# Antibody Fv variants against a Prevotellaceae secretion system C-terminal sorting domain-containing protein

Target sequence: MRMPSATQVAADYEDRVVTVGISRYTGNVQVYVYDANGIVVGYTVSSISGSGTVTLDTSNLPQGDYTLCIILDNATYSGEFLI

Starting Fv (heavy chain H: and light chain L:, each numbered sequentially): VH: EVQLQQSGVELVRAGSSVKMSCKASGYTFTDYAMNWVKQRPGQGLEWIGYNYAGFGITAYNEKFKGKTTLTVDKSSSTAYMQLRSLTSEDSAVYFCARSYYEDDYTIIDYWGQGTTLTVSS VL: DIQMTQIPSSLSASLGDRVSISCRASQDIENELNWYQQKPDGTIKLLIYFASKLHSGVPSRFSGSGSGTDYSLTISNLEQEDIATYFCQQLYIVPYTFGGGTKLEIK

The predicted pose of the binder on its target:
């Protein structure tokens, strides 16, 4: 694995599911999805011990632009994706 | 050859915003993260955050959350940092630096030359 | 946040000397530590990554060691071009914090 794929936090969108991978972290993880108007349209929270994944189903969301926000105890990650 | 070319010296008024750039060449831009680092005169280095162009993921040091916005333009292989509501505390040299993740560890390997920002009252 | 304590803050040595710079993390960082050189003109270059691995093109007189919380950079056979400020940085978890720096002068 020579090329970087991600940092401590990585995200992917496939088959109407957002998947967030987290490594070297213990604590709560909050995942938000915002629509183009800034309205929360998806939310989940999970506990991670060491490493783990968090998923959020987007099957009920219309086509459009969305913002993913991932909140750890001492860091916030964000990204944009299309449905 | 990997090169990170940063935009020129900025002299701006307090209360305004500034956007500085870091143009990458010599590698596949979307395979790496671009980090930003602040250095005030006589002080050490502070990590601001990164933007990972491949997946569009941005991370912020909580200290700089609200002060900074990190973006990229994939078509020009350029990373940007915007600083808002400028004060004299924002006067510093700002570096961009490339990183990647290999075998479960992060490596920051190449640095830009730095952009000097001076905020006038 | 992980605190990085770097000692000494400044160092004066002679050409040909061997010097060591210490970097201590407030928790185990599992060798996720880089060493950087900042020349007087402000340019920054990677010297050592993953605590002990020498970056391409860096002279072999630079070496890194340590594990857990305690790390060091050793410069053997000091040369005039080694006048610089040296920084460690942990890359284990965000925010990726730096040591306070060590200013090296040759007398």
């Amino acid at each position: 694995m020579r090329m970087p794929s991600a940092t401590q936090v990585a995200a992917d969108y496939e088959d109407r599911v957002v998947t967030v991978g987290i490594s070297r972290y213990t604590g709560n993880v909050q995942v938000y999805v915002y629509d183009a108007n800034g309205i929360v349209v998806g939310y989940t929270v999970s506990s991670i011990s060491g490493s783990g994944t968090v998923t959020l189903d987007t099957s009920n969301l219309p086509q459009g632009d969305y913002t993913l926000c991932i909140i750890l105890d001492n860091a916030t990650y964000s990204g944009e994706f299309l449905i | 050859e990997v090169q990170l070319q940063q935009s020129g010296v900025e002299l701006v008024r307090a209360g305004s915003s500034v956007k500085m750039s870091c143009k990458a060449s010599g590698y596949t831009f979307t395979d790496y993260a671009m980090n930003w680092v602040k250095q005030r005169p006589g002080q050490g280095l502070e990590w601001i955050g990164y933007n990972y162009a491949g997946f569009g993921i941005t991370a912020y040091n909580e200290k700089f959350k609200g002060k900074t916005t990190l973006t990229v333009d994939k078509s020009s292989s350029t990373a940007y940092m915007q600083l808002r509501s400028l004060t004299s505390e924002d006067s510093a040299v700002y570096f961009c630096a490339r990183s990647y993740y290999e075998d479960d560890y992060t490596i920051i390997d190449y640095w830009g030359q730095g952009t000097t920002l001076t905020v006038s009252s | 946040d992980i605190q990085m304590t770097q000692i000494p803050s400044s160092l004066s040595a002679s050409l040909g000397d061997r010097v060591s710079i210490s970097c201590r993390a407030s928790q185990d960082i599992e060798n996720e530590l880089n060493w950087y050189q900042q020349k007087p003109d402000g340019t920054i270059k990677l010297l050592i990554y993953f605590a002990s691995k020498l970056h391409s093109g860096v002279p072999s007189r630079f070496s890194g060691s340590g594990s857990g919380t305690d790390y060091s950079l050793t410069i053997s056979n000091l040369e005039q071009e080694d006048i610089a400020t040296y920084f460690c940085q942990q890359l284990y978890i965000v925010p990726y914090t730096f040591g306070g720096g060590t200013k090296l002068e040759i007398k």

All structures and binding outcomes described here were computed, and none was measured.

## 1. H:Y52→M

Replacing this CDR-H2 tyrosine with a flexible methionine was predicted to be deleterious. Neither the starting design nor the variant could be placed reliably on the target, so contacts could not explain the result. H:Y52 stayed.

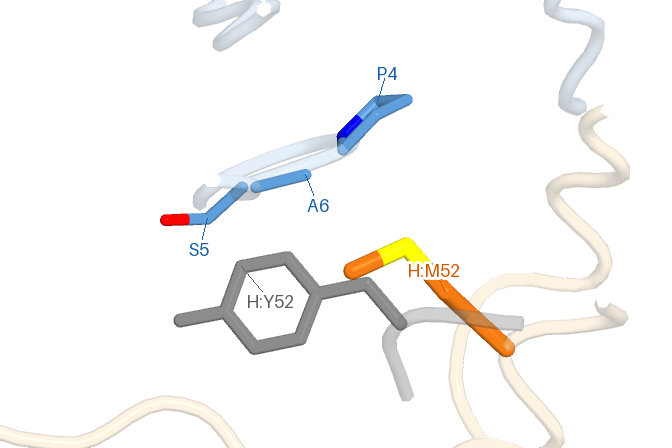
H:Y52→M near target P4, S5 and A6, with the old side chain gray, the new one orange and target residues blue. In every panel, a dashed line is a polar contact in that particular model; the text follows the consensus of the predictions, so the two can differ.

## 2. H:D31→L

Exchanging an acid for a hydrophobic leucine in CDR-H1 was also predicted to be deleterious. The binding mode remained uncertain, leaving no structural explanation, and the mutation was dropped.

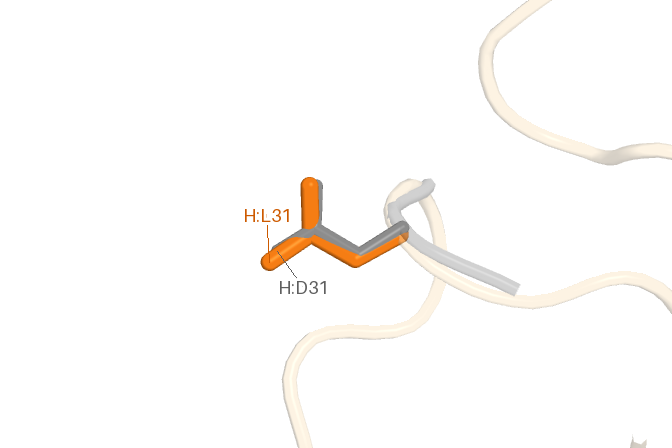
H:D31→L, with the old binder laid onto the new pose and no target residue close enough to draw.

## 3. H:-chain unchanged, L:E32→Q

The modelled interface deteriorated when this CDR-L1 glutamate became glutamine. The mutation removed a negative charge while preserving size, but there was no dependable pose in which to interpret it. The starting design remained the best design so far.

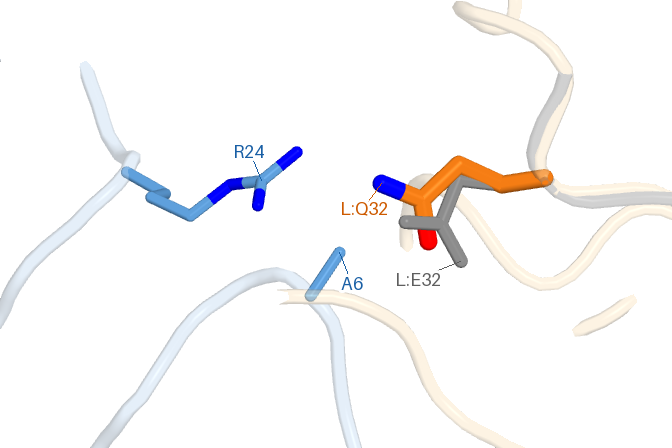
L:E32→Q near target A6 and R24, with the old binder laid onto the new pose.

## 4. H:F55→Y

Adding a hydroxyl to this CDR-H2 ring was predicted to be beneficial. The complex now had a credible pose, with H:Y55 resting against target R2 and P4. Tyrosine may suit this partly polar loop by offering a flat face to proline and a tip that tolerates water. The mutation was carried forward.

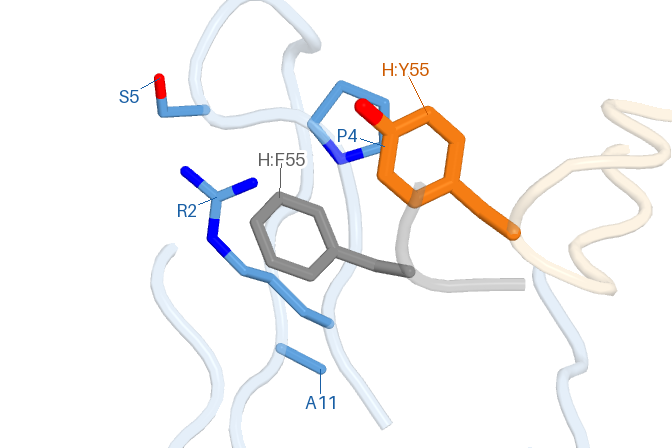
H:F55→Y beside target R2, P4, S5 and A11.

## 5. H:I57→F and L:I93→S

With these paired mutations in CDR-H2 and CDR-L3, the modelled interface improved. H:I57 had contacted only target M3, whereas phenylalanine also reached Y77, S78 and G79, bridging the N-terminal loop and a strand. L:I93 had leaned on target R24, while serine only grazed R24 and Q8. Neighbouring L:V94 gained contact with target Y77.

The ring's wider reach was a plausible cause, but neither mutation was tested alone. Both were kept.

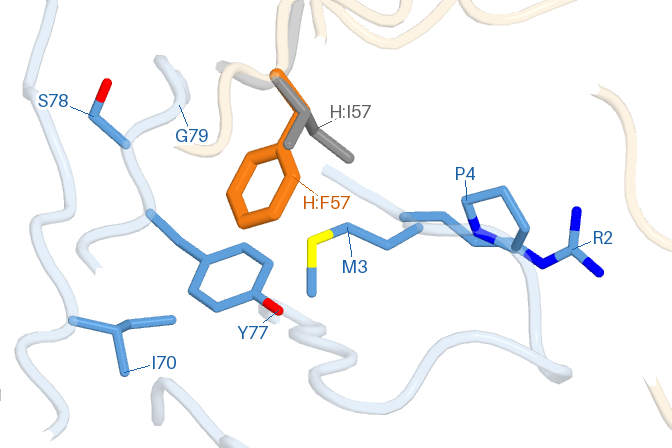
H:I57→F among target R2, M3, P4, I70, Y77, S78 and G79.

## 6. H:G56→S

Serine at this CDR-H2 position was predicted to be beneficial. Glycine had only brushed target S78, G79 and E80. H:S56 formed a backbone-to-backbone hydrogen bond with E80, and H:F57 gained contact with target I70. Because the new bond did not use the hydroxyl, serine probably helped by steadying the loop. This variant became the best design so far.

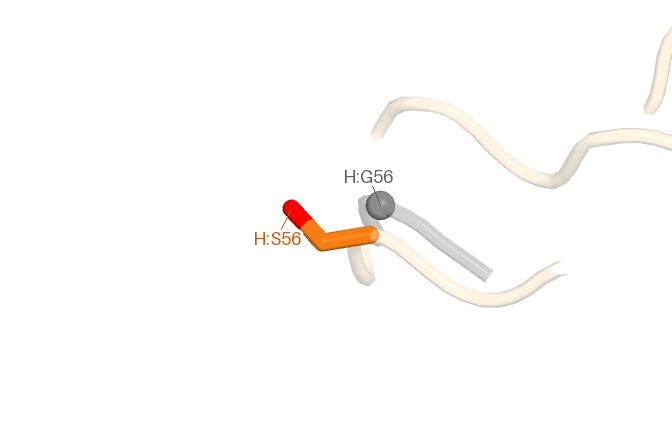
H:G56→S, with no target residue close enough to draw.

## 7. H:Y52→N

The modelled interface deteriorated with asparagine at this CDR-H2 position. Tyrosine had lain against target P4, which the shorter amide hardly reached, and the bond between H:S56 and target E80 disappeared. This suggested that the ring both covered the proline and supported its own loop. Tyrosine was retained.

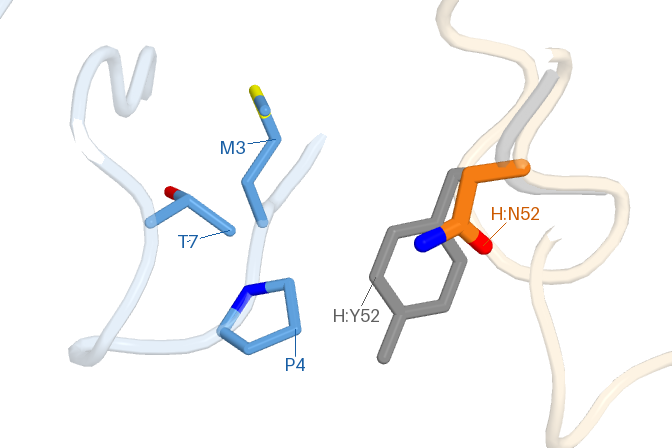
H:Y52→N near target M3, P4 and T7.

## 8. L:V94→R

Arginine in this CDR-L3 position was predicted to be strongly deleterious. The valine's backbone had hydrogen-bonded to target Q8 and N74, but the variant had no reliable placement at all. A long, charged side chain may not have fitted where the backbone approached the target so closely. It was not adopted.

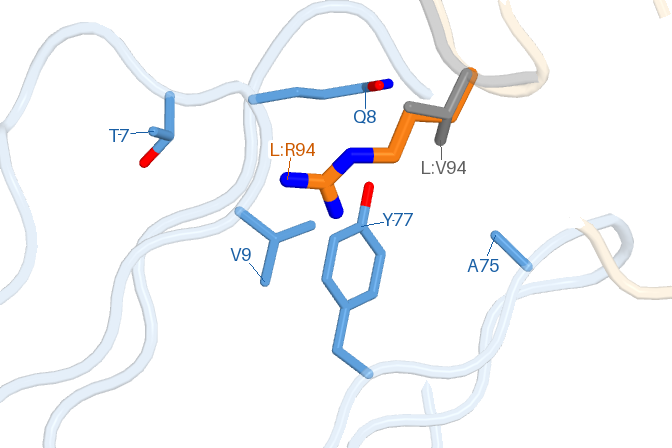
L:V94→R near target T7, Q8, V9, A75 and Y77, with the variant laid onto the earlier design's pose.

## 9. L:N31→D

Introducing a negative charge here in CDR-L1 was predicted to be neutral. Neither residue made a persistent target contact, consistent with a position outside the interface. The best design so far kept its asparagine.

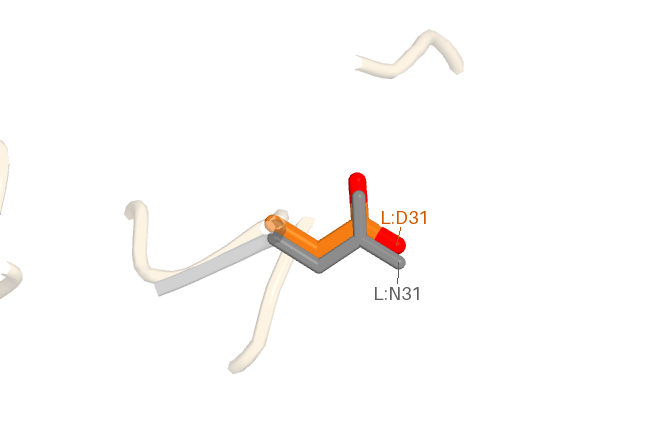
L:N31→D, with no target residue close enough to draw.

## 10. L:P95→D

The modelled interface deteriorated sharply when this CDR-L3 proline became aspartate. Proline had sat against target N74, which aspartate scarcely met. Losing the rigid ring may also have loosened the backbone at adjacent L:V94. Proline stayed.

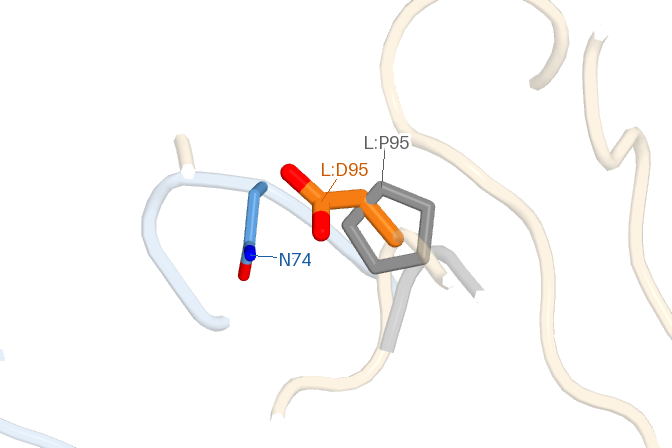
L:P95→D beside target N74.

## 11. H:T58→H

Histidine at this CDR-H2 position was predicted to be strongly deleterious. It preserved threonine's backbone hydrogen bond with target S78, but the bond from H:S56 to target E80 was lost. The bulkier, non-β-branched residue may have disturbed the alignment of the two backbones. The mutation was discarded.

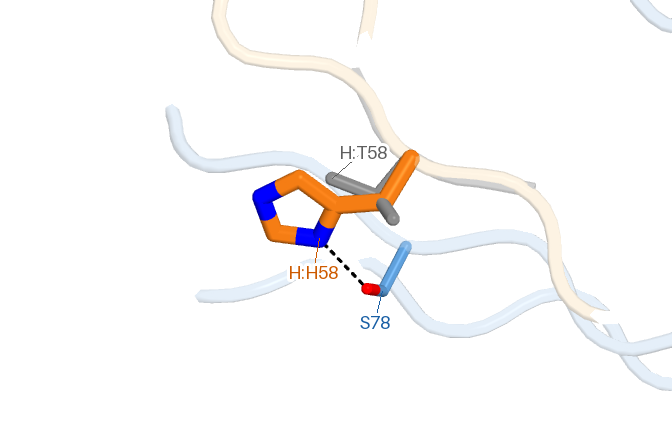
H:T58→H beside target S78.

## 12. H:A33→I

Enlarging this CDR-H1 side chain improved the modelled interface. Neither alanine nor isoleucine made steady contact with the target, but H:Y52 gained contact with target T7. The benefit was probably indirect, perhaps from isoleucine bracing the tyrosine within the binder. It was carried forward.

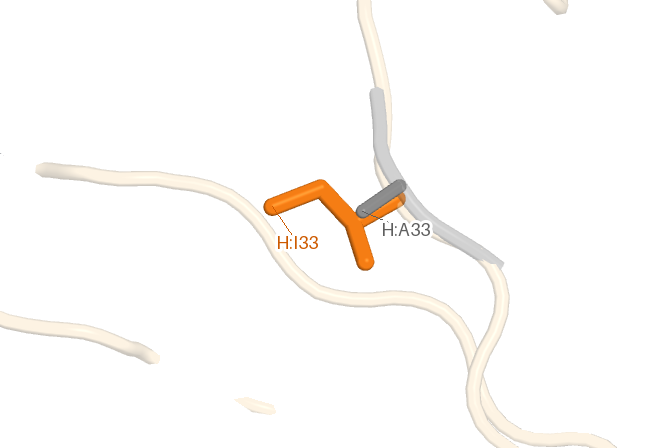
H:A33→I, with no target residue close enough to draw.

## 13. H:F57→T and H:T58→V

Together, these CDR-H2 mutations were predicted to be strongly deleterious. H:F57 had spanned target M3, I70, Y77 and S78, whereas threonine reached only M1 and M3. H:V58 kept the backbone bond to target S78 and added packing against it. Elsewhere, L:V94 gained contact with target Y77, while H:Y52 lost target M3.

Removing the aromatic bridge seemed the likelier cause, although the two effects were not separated. Neither mutation was kept.

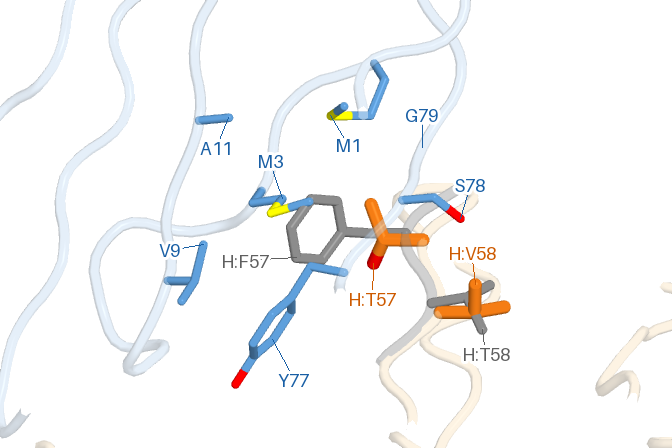
H:F57→T and H:T58→V near target M1, M3, V9, A11, Y77, S78 and G79.

## 14. H:F57→S and L:E32→P

The modelled interface deteriorated greatly with this CDR-H2 and CDR-L1 pair. Of the phenylalanine's partners, serine retained only target M3. Proline abolished the salt bridge between L:E32 and target R24 and made no lasting contact itself. H:Y52 also lost target M3 and T7.

New hydrogen bonds from H:T58 to target S78 and from H:D104 to target R24, the latter involving backbone, did not compensate. Nor did H:Y105 settling against R24. Either mutation could have done the damage, and both were dropped.

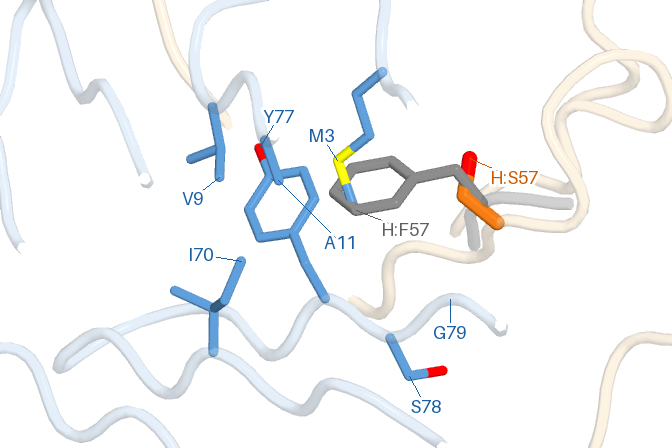
H:F57→S near target M3, V9, A11, I70, Y77, S78 and G79.

## 15. H:Y52→H

A smaller aromatic ring at this CDR-H2 position was predicted to be deleterious. Tyrosine had covered target M3, P4 and T7, while histidine made only glancing contact with P4. As with asparagine, the bond between H:S56 and target E80 vanished. Since methionine had also fared worse, the position appeared to need a large ring. H:Y52 remained.

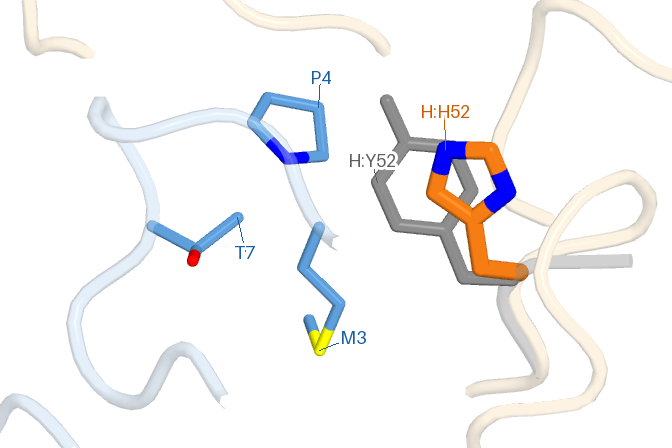
H:Y52→H near target M3, P4 and T7.

## 16. H:Y101→E

With glutamate replacing this CDR-H3 tyrosine, the modelled interface deteriorated. Both residues contacted target A6 and T7, but H:Y52 lost its contact with T7. These small, uncharged target residues offered no counter-charge and probably suited a ring better. The mutation was not kept.

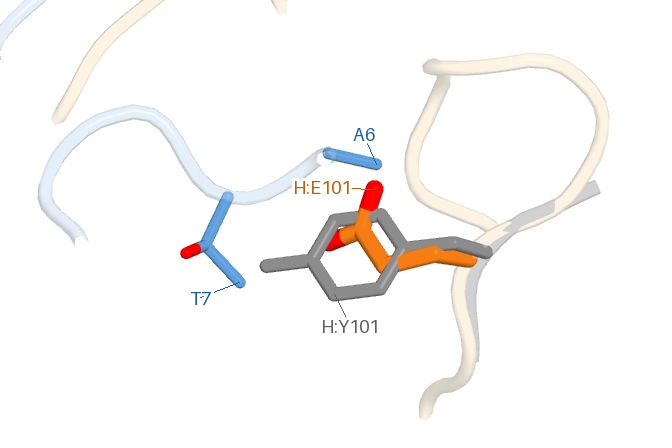
H:Y101→E beside target A6 and T7.

## Final design

The best design overall was variant 12, carrying H:A33→I, H:F55→Y, H:G56→S, H:I57→F and L:I93→S. It was predicted to be far better than the start, and its interface was modelled with confidence.

Final sequence: VH: EVQLQQSGVELVRAGSSVKMSCKASGYTFTDYIMNWVKQRPGQGLEWIGYNYAGYSFTAYNEKFKGKTTLTVDKSSSTAYMQLRSLTSEDSAVYFCARSYYEDDYTIIDYWGQGTTLTVSS VL: DIQMTQIPSSLSASLGDRVSISCRASQDIENELNWYQQKPDGTIKLLIYFASKLHSGVPSRFSGSGSGTDYSLTISNLEQEDIATYFCQQLYSVPYTFGGGTKLEIK

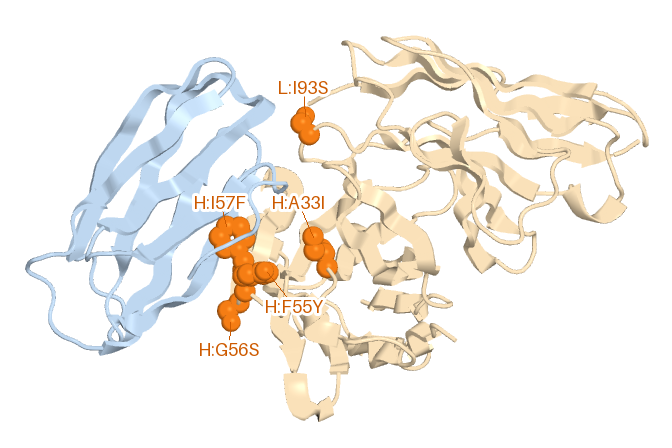
The final complex, with the target pale blue, the binder pale orange and side chains that differ from the start as orange spheres.

## What the predictions favored for this target

The predictions favored large aromatic side chains over the target's N-terminal loop: H:Y55 on R2, M3 and P4, H:Y52 on M3, P4 and T7, and H:Y101 on A6 and T7. H:F57 linked target M3 to I70, Y77 and S78, and hydrophobic H:I33 appeared to help indirectly.

They also favored backbone pairing along the target's N74–E80 stretch, with H:S56 bonded to E80, H:T58 to S78, H:Y60 to T76 and H:E62 to N74. Serine was preferred to glycine at H:56, and threonine to histidine at H:58. H:A59 contacted target Y77, and framework residues H:E62 and H:K65 made hydrogen bonds to target T76, although these positions were never varied.

In the light chain, the favored arrangement placed acidic L:E32 and aromatic L:Y92 at target R24, compact L:V94 at Q8 and N74, and rigid L:P95 against N74. The changes to avoid, according to the predictions, were shrinking the aromatic residues, removing the charge at L:E32, adding bulk at H:T58, and introducing charge at L:V94, L:P95 or H:Y101.